A nanobody against cell division protein SepF

We start with this nanobody: QVQLVETGGGLVQAGGSLRLSCAASGRTFSKYDIAWFRQAPGTEREFVALIDTDGDTYYADSVKGRFVISRDNDKNMAYLQMNSLKSEDTAIYYCGALSESDFLSSPSLLELFYWGQGTQVTVSS

It sits against a helix of our target, SepF: MAMKDIMGKFKSGDEYVEIDMEEEKGDKRLLVEVERLDNYADSDRLQRKVREGSILLVKIKELKAKDMEELKRAVEKLRKTCLAINGDIAGMGEDWLIMTPPSAKVHREEQSN

A model of the two together, with the target as the first chain:
Amino acid sequence: MAMKDIMGKFKSGDEYVEIDMEEEKGDKRLLVEVERLDNYADSDRLQRKVREGSILLVKIKELKAKDMEELKRAVEKLRKTCLAINGDIAGMGEDWLIMTPPSAKVHREEQSN
Amino acid sequence: QVQLVETGGGLVQAGGSLRLSCAASGRTFSKYDIAWFRQAPGTEREFVALIDTDGDTYYADSVKGRFVISRDNDKNMAYLQMNSLKSEDTAIYYCGALSESDFLSSPSLLELFYWGQGTQVTVSS
Repeated sequence: MAMKDIMGKFKSGDEYVEIDMEEEKGDKRLLVEVERLDNYADSDRLQRKVREGSILLVKIKELKAKDMEELKRAVEKLRKTCLAINGDIAGMGEDWLIMTPPSAKVHREEQSN
Repeated sequence: QVQLVETGGGLVQAGGSLRLSCAASGRTFSKYDIAWFRQAPGTEREFVALIDTDGDTYYADSVKGRFVISRDNDKNMAYLQMNSLKSEDTAIYYCGALSESDFLSSPSLLELFYWGQGTQVTVSS
């Protein structure tokens, strides 16, 4: 956990940990980017962005309607990338994916009776 | 459905090498992506390496350059060559086969795998 990135646990504030980054405090916001997966080749850009640390909201509606097999291959590639960086990926509704870098994960409920 | 058995673990000195093997049952091995994960006591299972059905490989940063994953579909085997071992590599190593699950509705990435029983690797300093 990045000694630099564990901020949420300290917002209650009775203990403080200073991260020695010699940097502009407050300038490192996590990006959430809205993206599209319209063809298989788009997966290369999405892989790069999630490796760079962005959370991606990826619209898949048009590719799903056009070519479900191409969509499946692209998503399988993206899933391997998210796995390899210890990030996450999940469907969001029928028309979107969410992909996360290692600093975030998609919360899931695993329910059965 | 696939069953997996890992072999090749053991005790090795730091700087040494081991080769792990993963034997799969059945003729469907070639349709699964195969991965190695590891788990040390008190930690979560951690990704190590993956080789997909096309032979493309993916590695965790902590092992890149030291470990090599490979597969032999004719023998239903996958391998993890581990070189330049460090004490931090001590763990139970699991082979996993990634199922063809619904990509739009995923519980967790680890739940997508069929797992073997694991093999212990211990690196002494």

The structures are computed, and so is every verdict on binding; nothing here is measured. Numbering runs sequentially along each chain, not by an antibody scheme.

The binder's Asp33 in CDR1 and Asp52 in CDR2 form salt bridges with target Lys80, while its Leu50 and Tyr58 lie against that same lysine. Binder Phe37, Phe47, Leu109 and Phe113 gather around target Leu83, and CDR3 reaches across to target Val75, Arg79 and Arg108. This design is our running best, and every change we see is in the binder.

1. The first mutant combines p.Pro107Asp, p.Ser108Tyr and p.Glu111Lys in CDR3. Pro107 has a backbone hydrogen bond to target Arg108, Ser108 grazes that arginine, and Glu111 has no steady partner. With these changes introduced, predicted affinity falls. No reliable pose emerges, so we have no contacts to explain why, although an aspartate near an arginine looks attractive on paper.

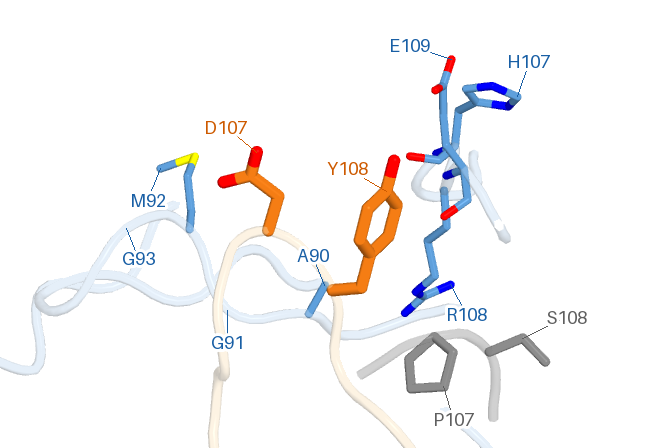
Here p.Ser108Tyr and p.Pro107Asp are overlaid on the earlier pose near target Gly91 and Arg108, with old side chains gray, new ones orange and target residues blue. The close-ups each come from a single predicted structure, whose polar contacts are dashed; the text counts only contacts that most of the models share.

2. Next we pair p.Asp52Asn with p.Pro107Asp. Asp52 forms a salt bridge with target Lys80, and Pro107 bonds to target Arg108. Were the binder to take on both, the predicted result would be a large loss of binding. The mutant cannot be placed with confidence. Asparagine keeps aspartate's shape without its charge, so a lost salt bridge plausibly contributes.

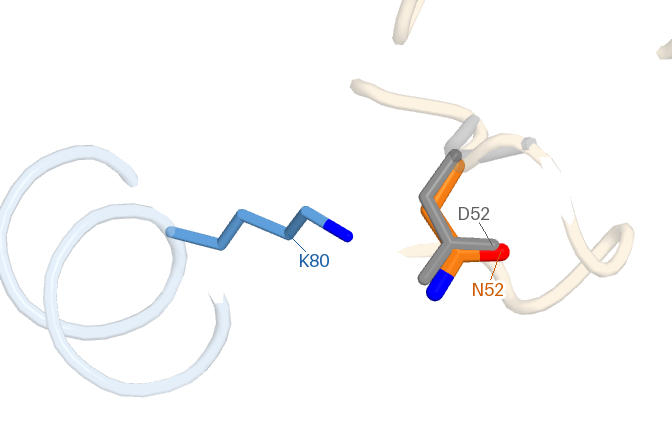
We see p.Asp52Asn on the earlier pose, beside target Lys80.

3. Now take p.Leu50Trp, p.Glu100Asp and p.Glu111Lys. Leu50 rests on target Lys80; in CDR3, Glu100 brushes target Lys72 and Glu111 has no lasting contact. The combination is expected to weaken binding. Its pose is uncertain, but a bulky tryptophan may crowd the space around Lys80.

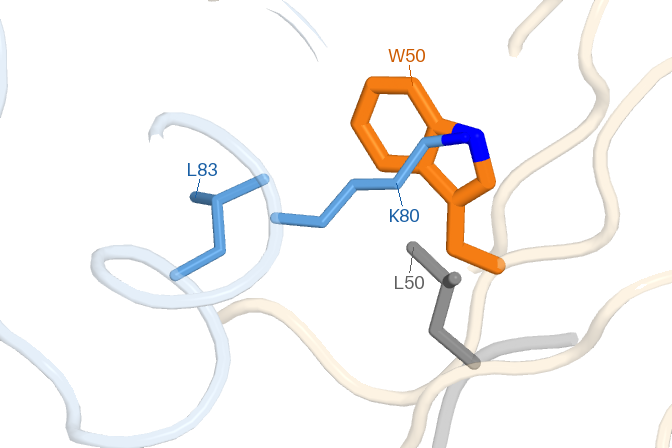
This is p.Leu50Trp with target Lys80 and Leu83.

4. This mutant carries p.Leu98Ile and p.Leu109Glu in CDR3. Leu98 just reaches target Arg79, whereas Leu109 lies against target Arg79 and Leu83. These changes are expected to lower affinity for the target. There is no dependable pose, though a carboxylate would probably be costly to bury against the nonpolar Leu83.

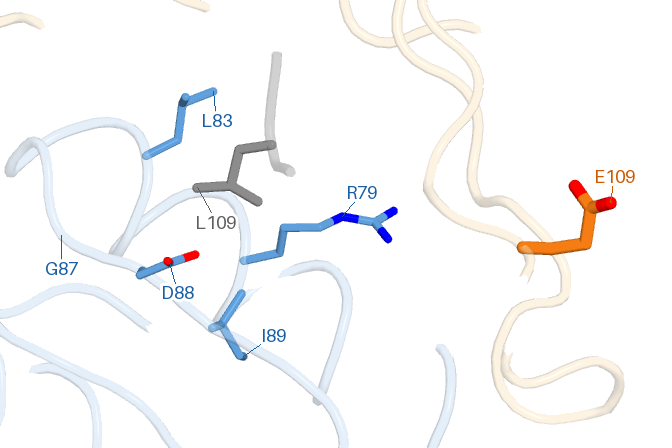
On the earlier pose, p.Leu109Glu appears near target Arg79, Leu83 and Ile89.

5. Consider p.Thr53Arg in CDR2, with p.Phe103Val and p.Ser106Thr in CDR3. Thr53 has no steady contact, Phe103 covers target Met68, Leu71, Lys72 and Val75, and Ser106 has a backbone hydrogen bond to target Arg108. Carrying these changes, the nanobody is predicted to bind more strongly than the running best, so all three go forward. Arg53 gains a salt bridge with target Glu76, Val103 keeps target Lys72 and Val75, and Thr106 only skims Arg108. The new charge pair may outweigh the lost contacts, but we cannot apportion the credit.

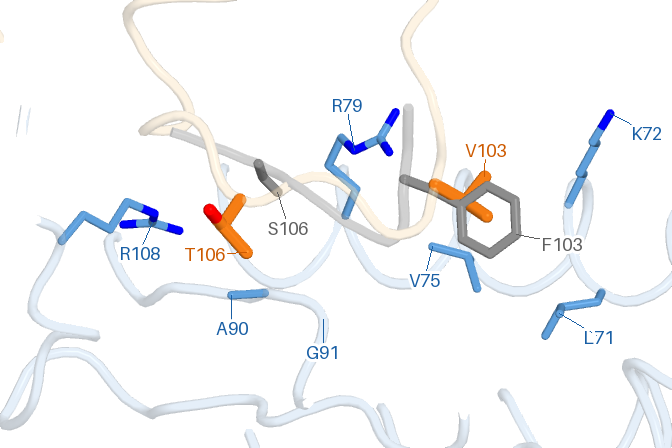
We see p.Phe103Val and p.Ser106Thr with target Lys72, Val75 and Arg108.

6. Next come p.Val103Ile and p.Leu104Thr. Val103 sits on target Lys72 and Val75, while Leu104 lightly meets a target patch including Ile60, Gly91 and Leu97. This mutant is one to drop, with weaker predicted binding. Ile103 adds target Leu71, but Thr104 finds no steady partner. The pose shifts, trading binder Pro107's backbone hydrogen bond to target Arg108 for one between binder Phe47 and target Asn86. Perhaps leucine at 104 helps seat the loop.

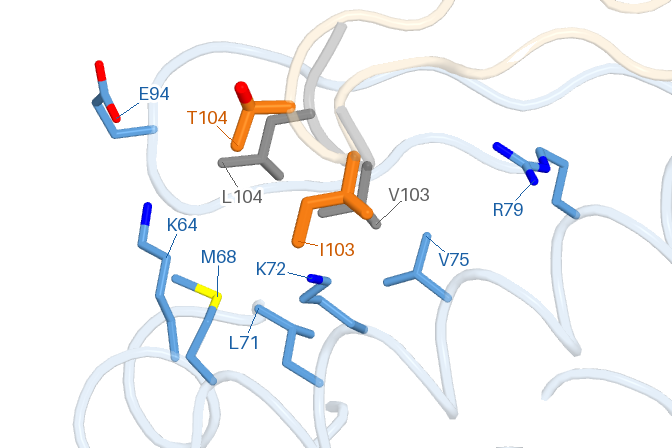
Here are p.Val103Ile and p.Leu104Thr near target Leu71, Lys72, Val75 and Glu94.

7. Now p.Val103Ile joins p.Ser108Asp and p.Phe113Leu. Val103 contacts target Lys72 and Val75, Ser108 grazes target Arg108, and Phe113 leans on target Leu83. With these introduced, computed affinity falls. Ile103 now meets target Val75, Glu76 and Arg79, and Asp108 forms a salt bridge with Arg108. However, Leu113 loses Leu83, and binder Arg53 comes close to target Arg79. Lost packing and like-charge repulsion may outweigh the gains.

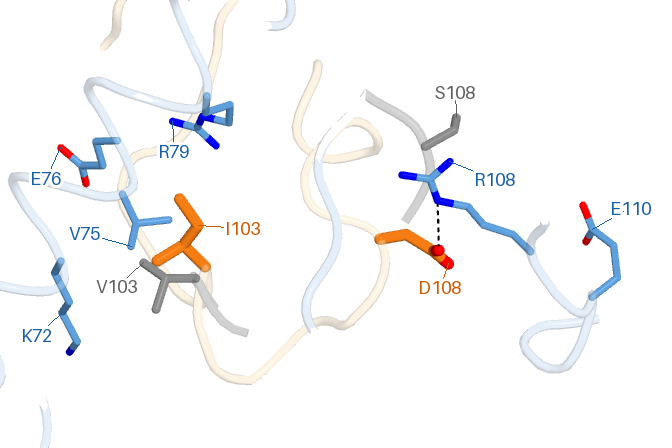
This view shows p.Val103Ile and p.Ser108Asp with target Val75, Arg79 and Arg108.

8. Here we have p.Leu50Phe and p.Leu109Ile. Leu50 flanks target Lys80, and Leu109 spans target Arg79 and Leu83. Were the binder to adopt both, we would expect a large loss of binding. No trustworthy pose results. Both replacements are hydrophobic, which suggests that shape matters at one or both sites.

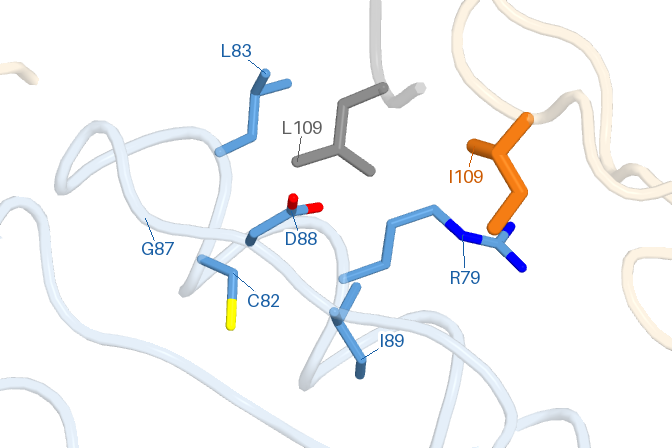
Overlaid on the earlier pose, p.Leu109Ile lies near target Arg79, Cys82 and Leu83.

9. Take p.Asp102Ser and p.Phe113Met in CDR3. Asp102 has only glancing contact with target Arg79, and Phe113 rests on target Leu83. The pair is expected to weaken binding. Ser102 gains a backbone hydrogen bond to Arg79, but Met113 has no steady contact, and binder Arg53 loses its salt bridge with target Glu76. Methionine, like leucine, seems a poor substitute for the aromatic ring.

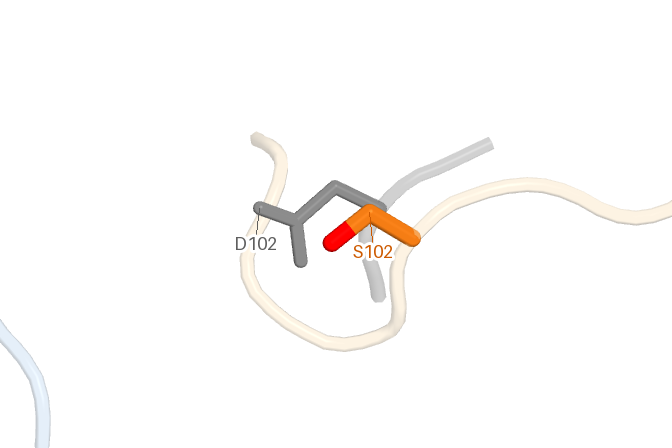
We see p.Asp102Ser, with no target residue close enough to draw.

10. This mutant combines p.Leu50Glu and p.Pro107Asp. Leu50 lies along target Lys80, and Pro107 has its backbone bond to target Arg108. These changes are expected to lower affinity sharply. The pose is unresolved. Although glutamate could pair with Lys80, binder Asp33 and Asp52 already do, so another acid may bring repulsion while removing nonpolar packing.

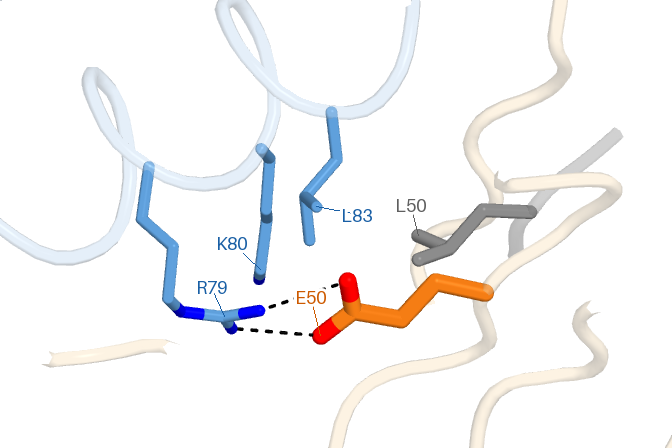
Here is p.Leu50Glu beside target Arg79, Lys80 and Leu83.

11. Now consider p.Asp52Asn, p.Leu109Glu and p.Phe113Arg. Asp52 pairs with target Lys80, while Leu109 and Phe113 both contact target Leu83. Carrying all three, the nanobody is predicted to be a far weaker binder than the running best. It finds no convincing placement, plausibly because the changes both neutralize a partner of Lys80 and put charges around Leu83.

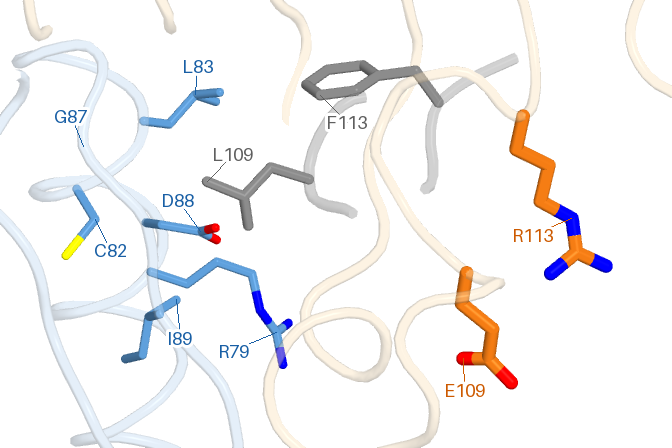
On the earlier pose, p.Leu109Glu and p.Phe113Arg appear with target Arg79, Leu83 and Ile89.

12. Next are p.Leu109Ile and p.Phe113Leu. Both original side chains touch target Leu83, and Leu109 also meets target Arg79. We drop this mutant, as it is modelled to bind worse. Ile109 contacts target Arg79 and Ile89, Leu113 has no steady partner, and binder Val103 exchanges target Lys72 for Arg79. Neither new side chain holds Leu83, which is the likely cost.

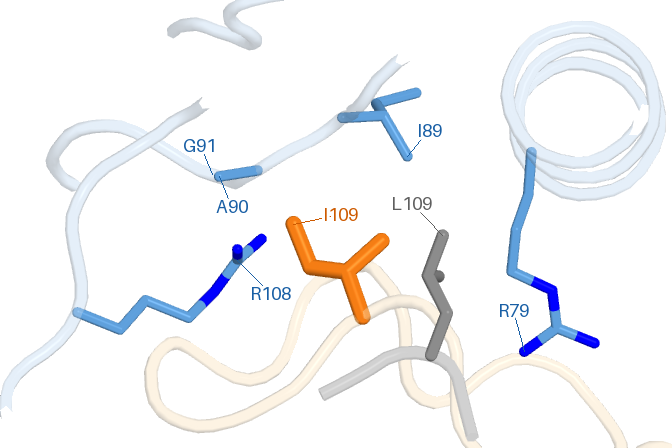
With the old binder laid onto the new pose, p.Leu109Ile appears near target Arg79 and Ile89.

13. Here we have p.Ser101Ala and p.Pro107Lys in CDR3. Ser101 brushes target Arg79, and Pro107 has a backbone hydrogen bond to target Arg108. With these introduced, predicted affinity rises greatly, and both go forward. Ala101 makes a backbone hydrogen bond to Arg79, and Lys107 keeps the one to Arg108. Binder Leu104 settles on target Gly91, binder Ser105 bonds backbone to backbone with that glycine, and binder Leu109 adds target Cys82. Binder Glu100 also escapes the like charge of target Glu76. Lysine offers no charge attraction to Arg108, so the two changes more likely let the loop settle closer.

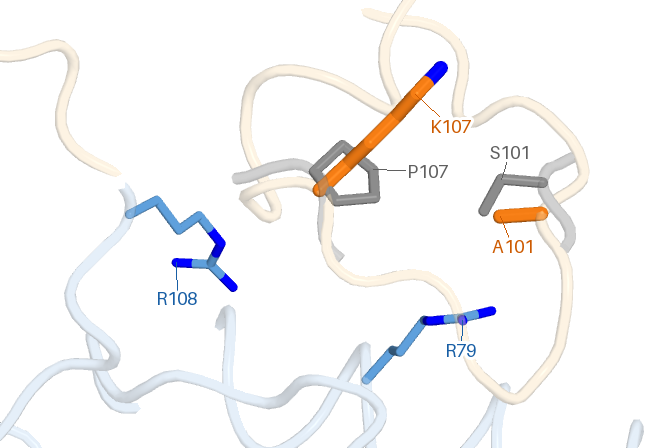
We see p.Pro107Lys and p.Ser101Ala with target Arg79 and Arg108.

14. Now take p.Asp33Phe, p.Lys107Pro and p.Ser108Phe. Asp33 forms a salt bridge with target Lys80, Lys107 bonds to target Arg108, and Ser108 now rests against that arginine. Were the binder to take these on, the predicted loss of binding would be large. Without a reliable pose, we can only suspect the missing charge, the restored rigid proline or the added bulk.

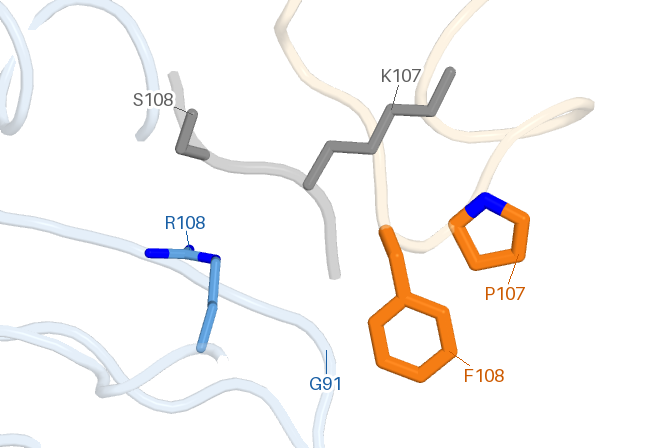
Overlaid on the earlier pose are p.Ser108Phe and p.Lys107Pro, near target Gly91 and Arg108.

15. This mutant carries p.Asp102Asn, p.Thr106Val and p.Leu112Ile. In the running best, Asp102 and Thr106 have backbone hydrogen bonds to target Arg79 and Arg108 respectively, and Leu112 skims Arg79. The set is expected to weaken binding greatly. Asn102 and Ile112 lack steady contacts, and Val106 lies on target Gly91. The pose shifts, and despite some new contacts, binder Leu104 leaves target Ile60 and Gly91. Even similarly sized replacements can apparently unseat this loop.

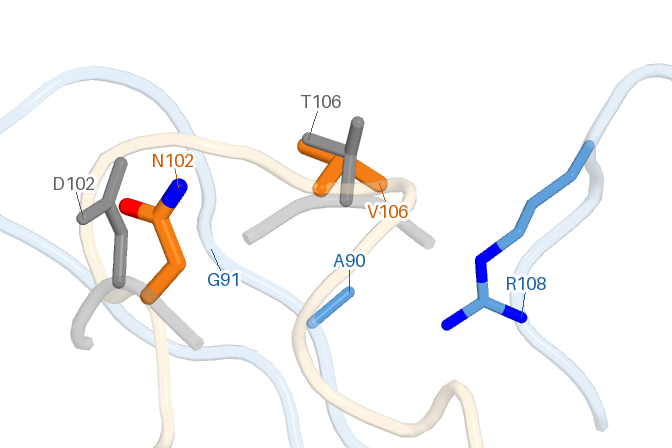
Here are p.Thr106Val and p.Asp102Asn with target Ala90, Gly91 and Arg108.

16. Consider p.Asp102Phe, p.Leu104Arg and p.Leu109Val. Asp102 bonds to target Arg79, Leu104 covers target Ile60, Gly91 and Glu94, and Leu109 nestles among target Arg79, Cys82, Leu83 and Ile89. These changes are expected to lower affinity steeply. In a shifted pose, Phe102 meets target Val75, Arg104 scarcely reaches target Arg108, and Val109 retains only Arg79. Losing so much leucine packing probably contributes.

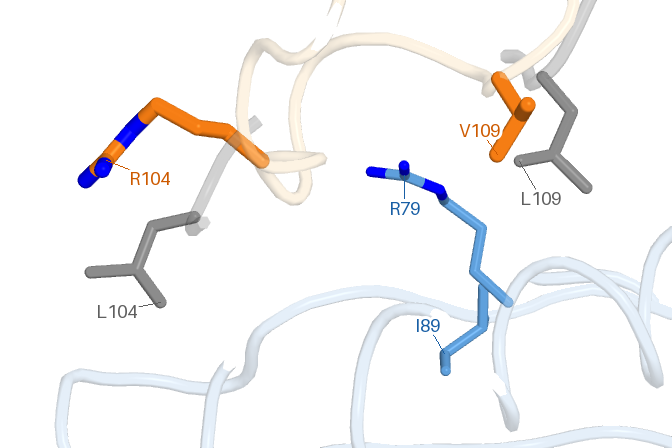
With the old binder laid onto the new pose, p.Leu104Arg and p.Leu109Val appear with target Arg79 and Ile89.

17. Next come p.Asp52Glu, p.Ala101Lys and p.Ser105Phe. Asp52 pairs with target Lys80, while Ala101 and Ser105 have backbone bonds to target Arg79 and Gly91 respectively. Carrying these, the nanobody is predicted to bind far more weakly than the running best. Glu52 and Lys101 preserve their contacts, but Phe105 loses Gly91. The pose shifts, separating binder Asp102 from Arg79, and binder Val103 from target Leu71 and Lys72. The larger side chains may not fit the closely seated loop.

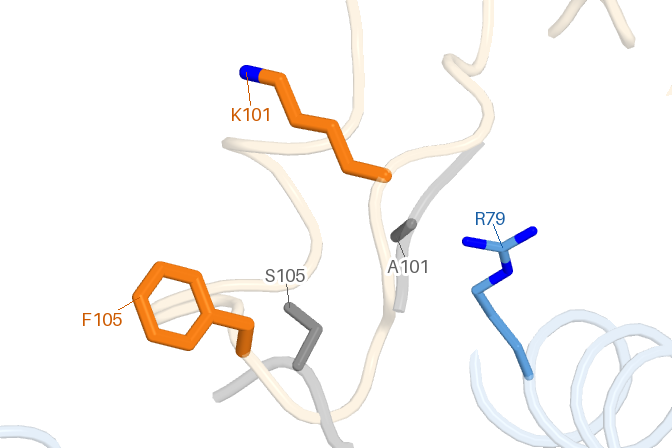
We see p.Ser105Phe and p.Ala101Lys with target Arg79.

The best design overall is mutant 13, predicted to bind far better than the start. It carries p.Thr53Arg, p.Ser101Ala, p.Phe103Val, p.Ser106Thr and p.Pro107Lys.

Here is its sequence: QVQLVETGGGLVQAGGSLRLSCAASGRTFSKYDIAWFRQAPGTEREFVALIDRDGDTYYADSVKGRFVISRDNDKNMAYLQMNSLKSEDTAIYYCGALSEADVLSTKSLLELFYWGQGTQVTVSS

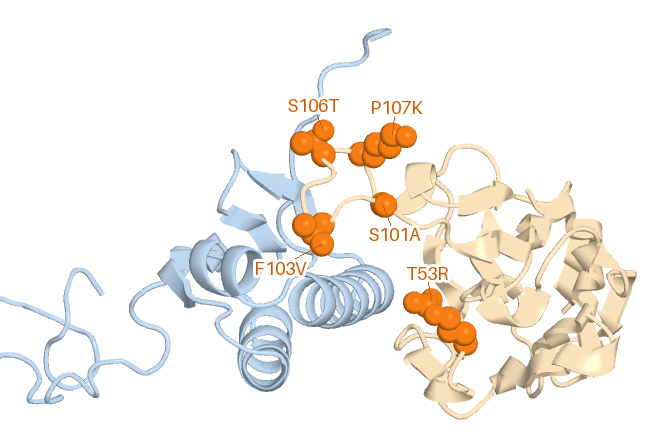
The whole final complex shows the target in pale blue and the binder in pale orange, with side chains that differ from the start as orange spheres.

So what does SepF want from a binder? Because changes always come in groups, single-position preferences remain inferences. Around target Lys80, the predictions favor acids at binder positions 33 and 52, flanked by Leu50 and Tyr58, with arginine at 53 reaching target Glu76. Around target Leu83, they favor a nonpolar cluster of binder Phe37, Phe47, Leu109 and Phe113. In CDR3, they favor small residues at 101 and 105, aspartate at 102, valine at 103, leucine at 104, threonine at 106 and lysine at 107, in a loop making backbone hydrogen bonds to target Arg79, Gly91 and Arg108.

The predictions argue against neutralizing the binder's acids at 33 and 52, putting an aromatic ring or an acid at 50, or placing aspartate at 107. They also disfavor replacing binder Leu109 or Phe113, whether with the charged residues or the other hydrophobic ones tried here.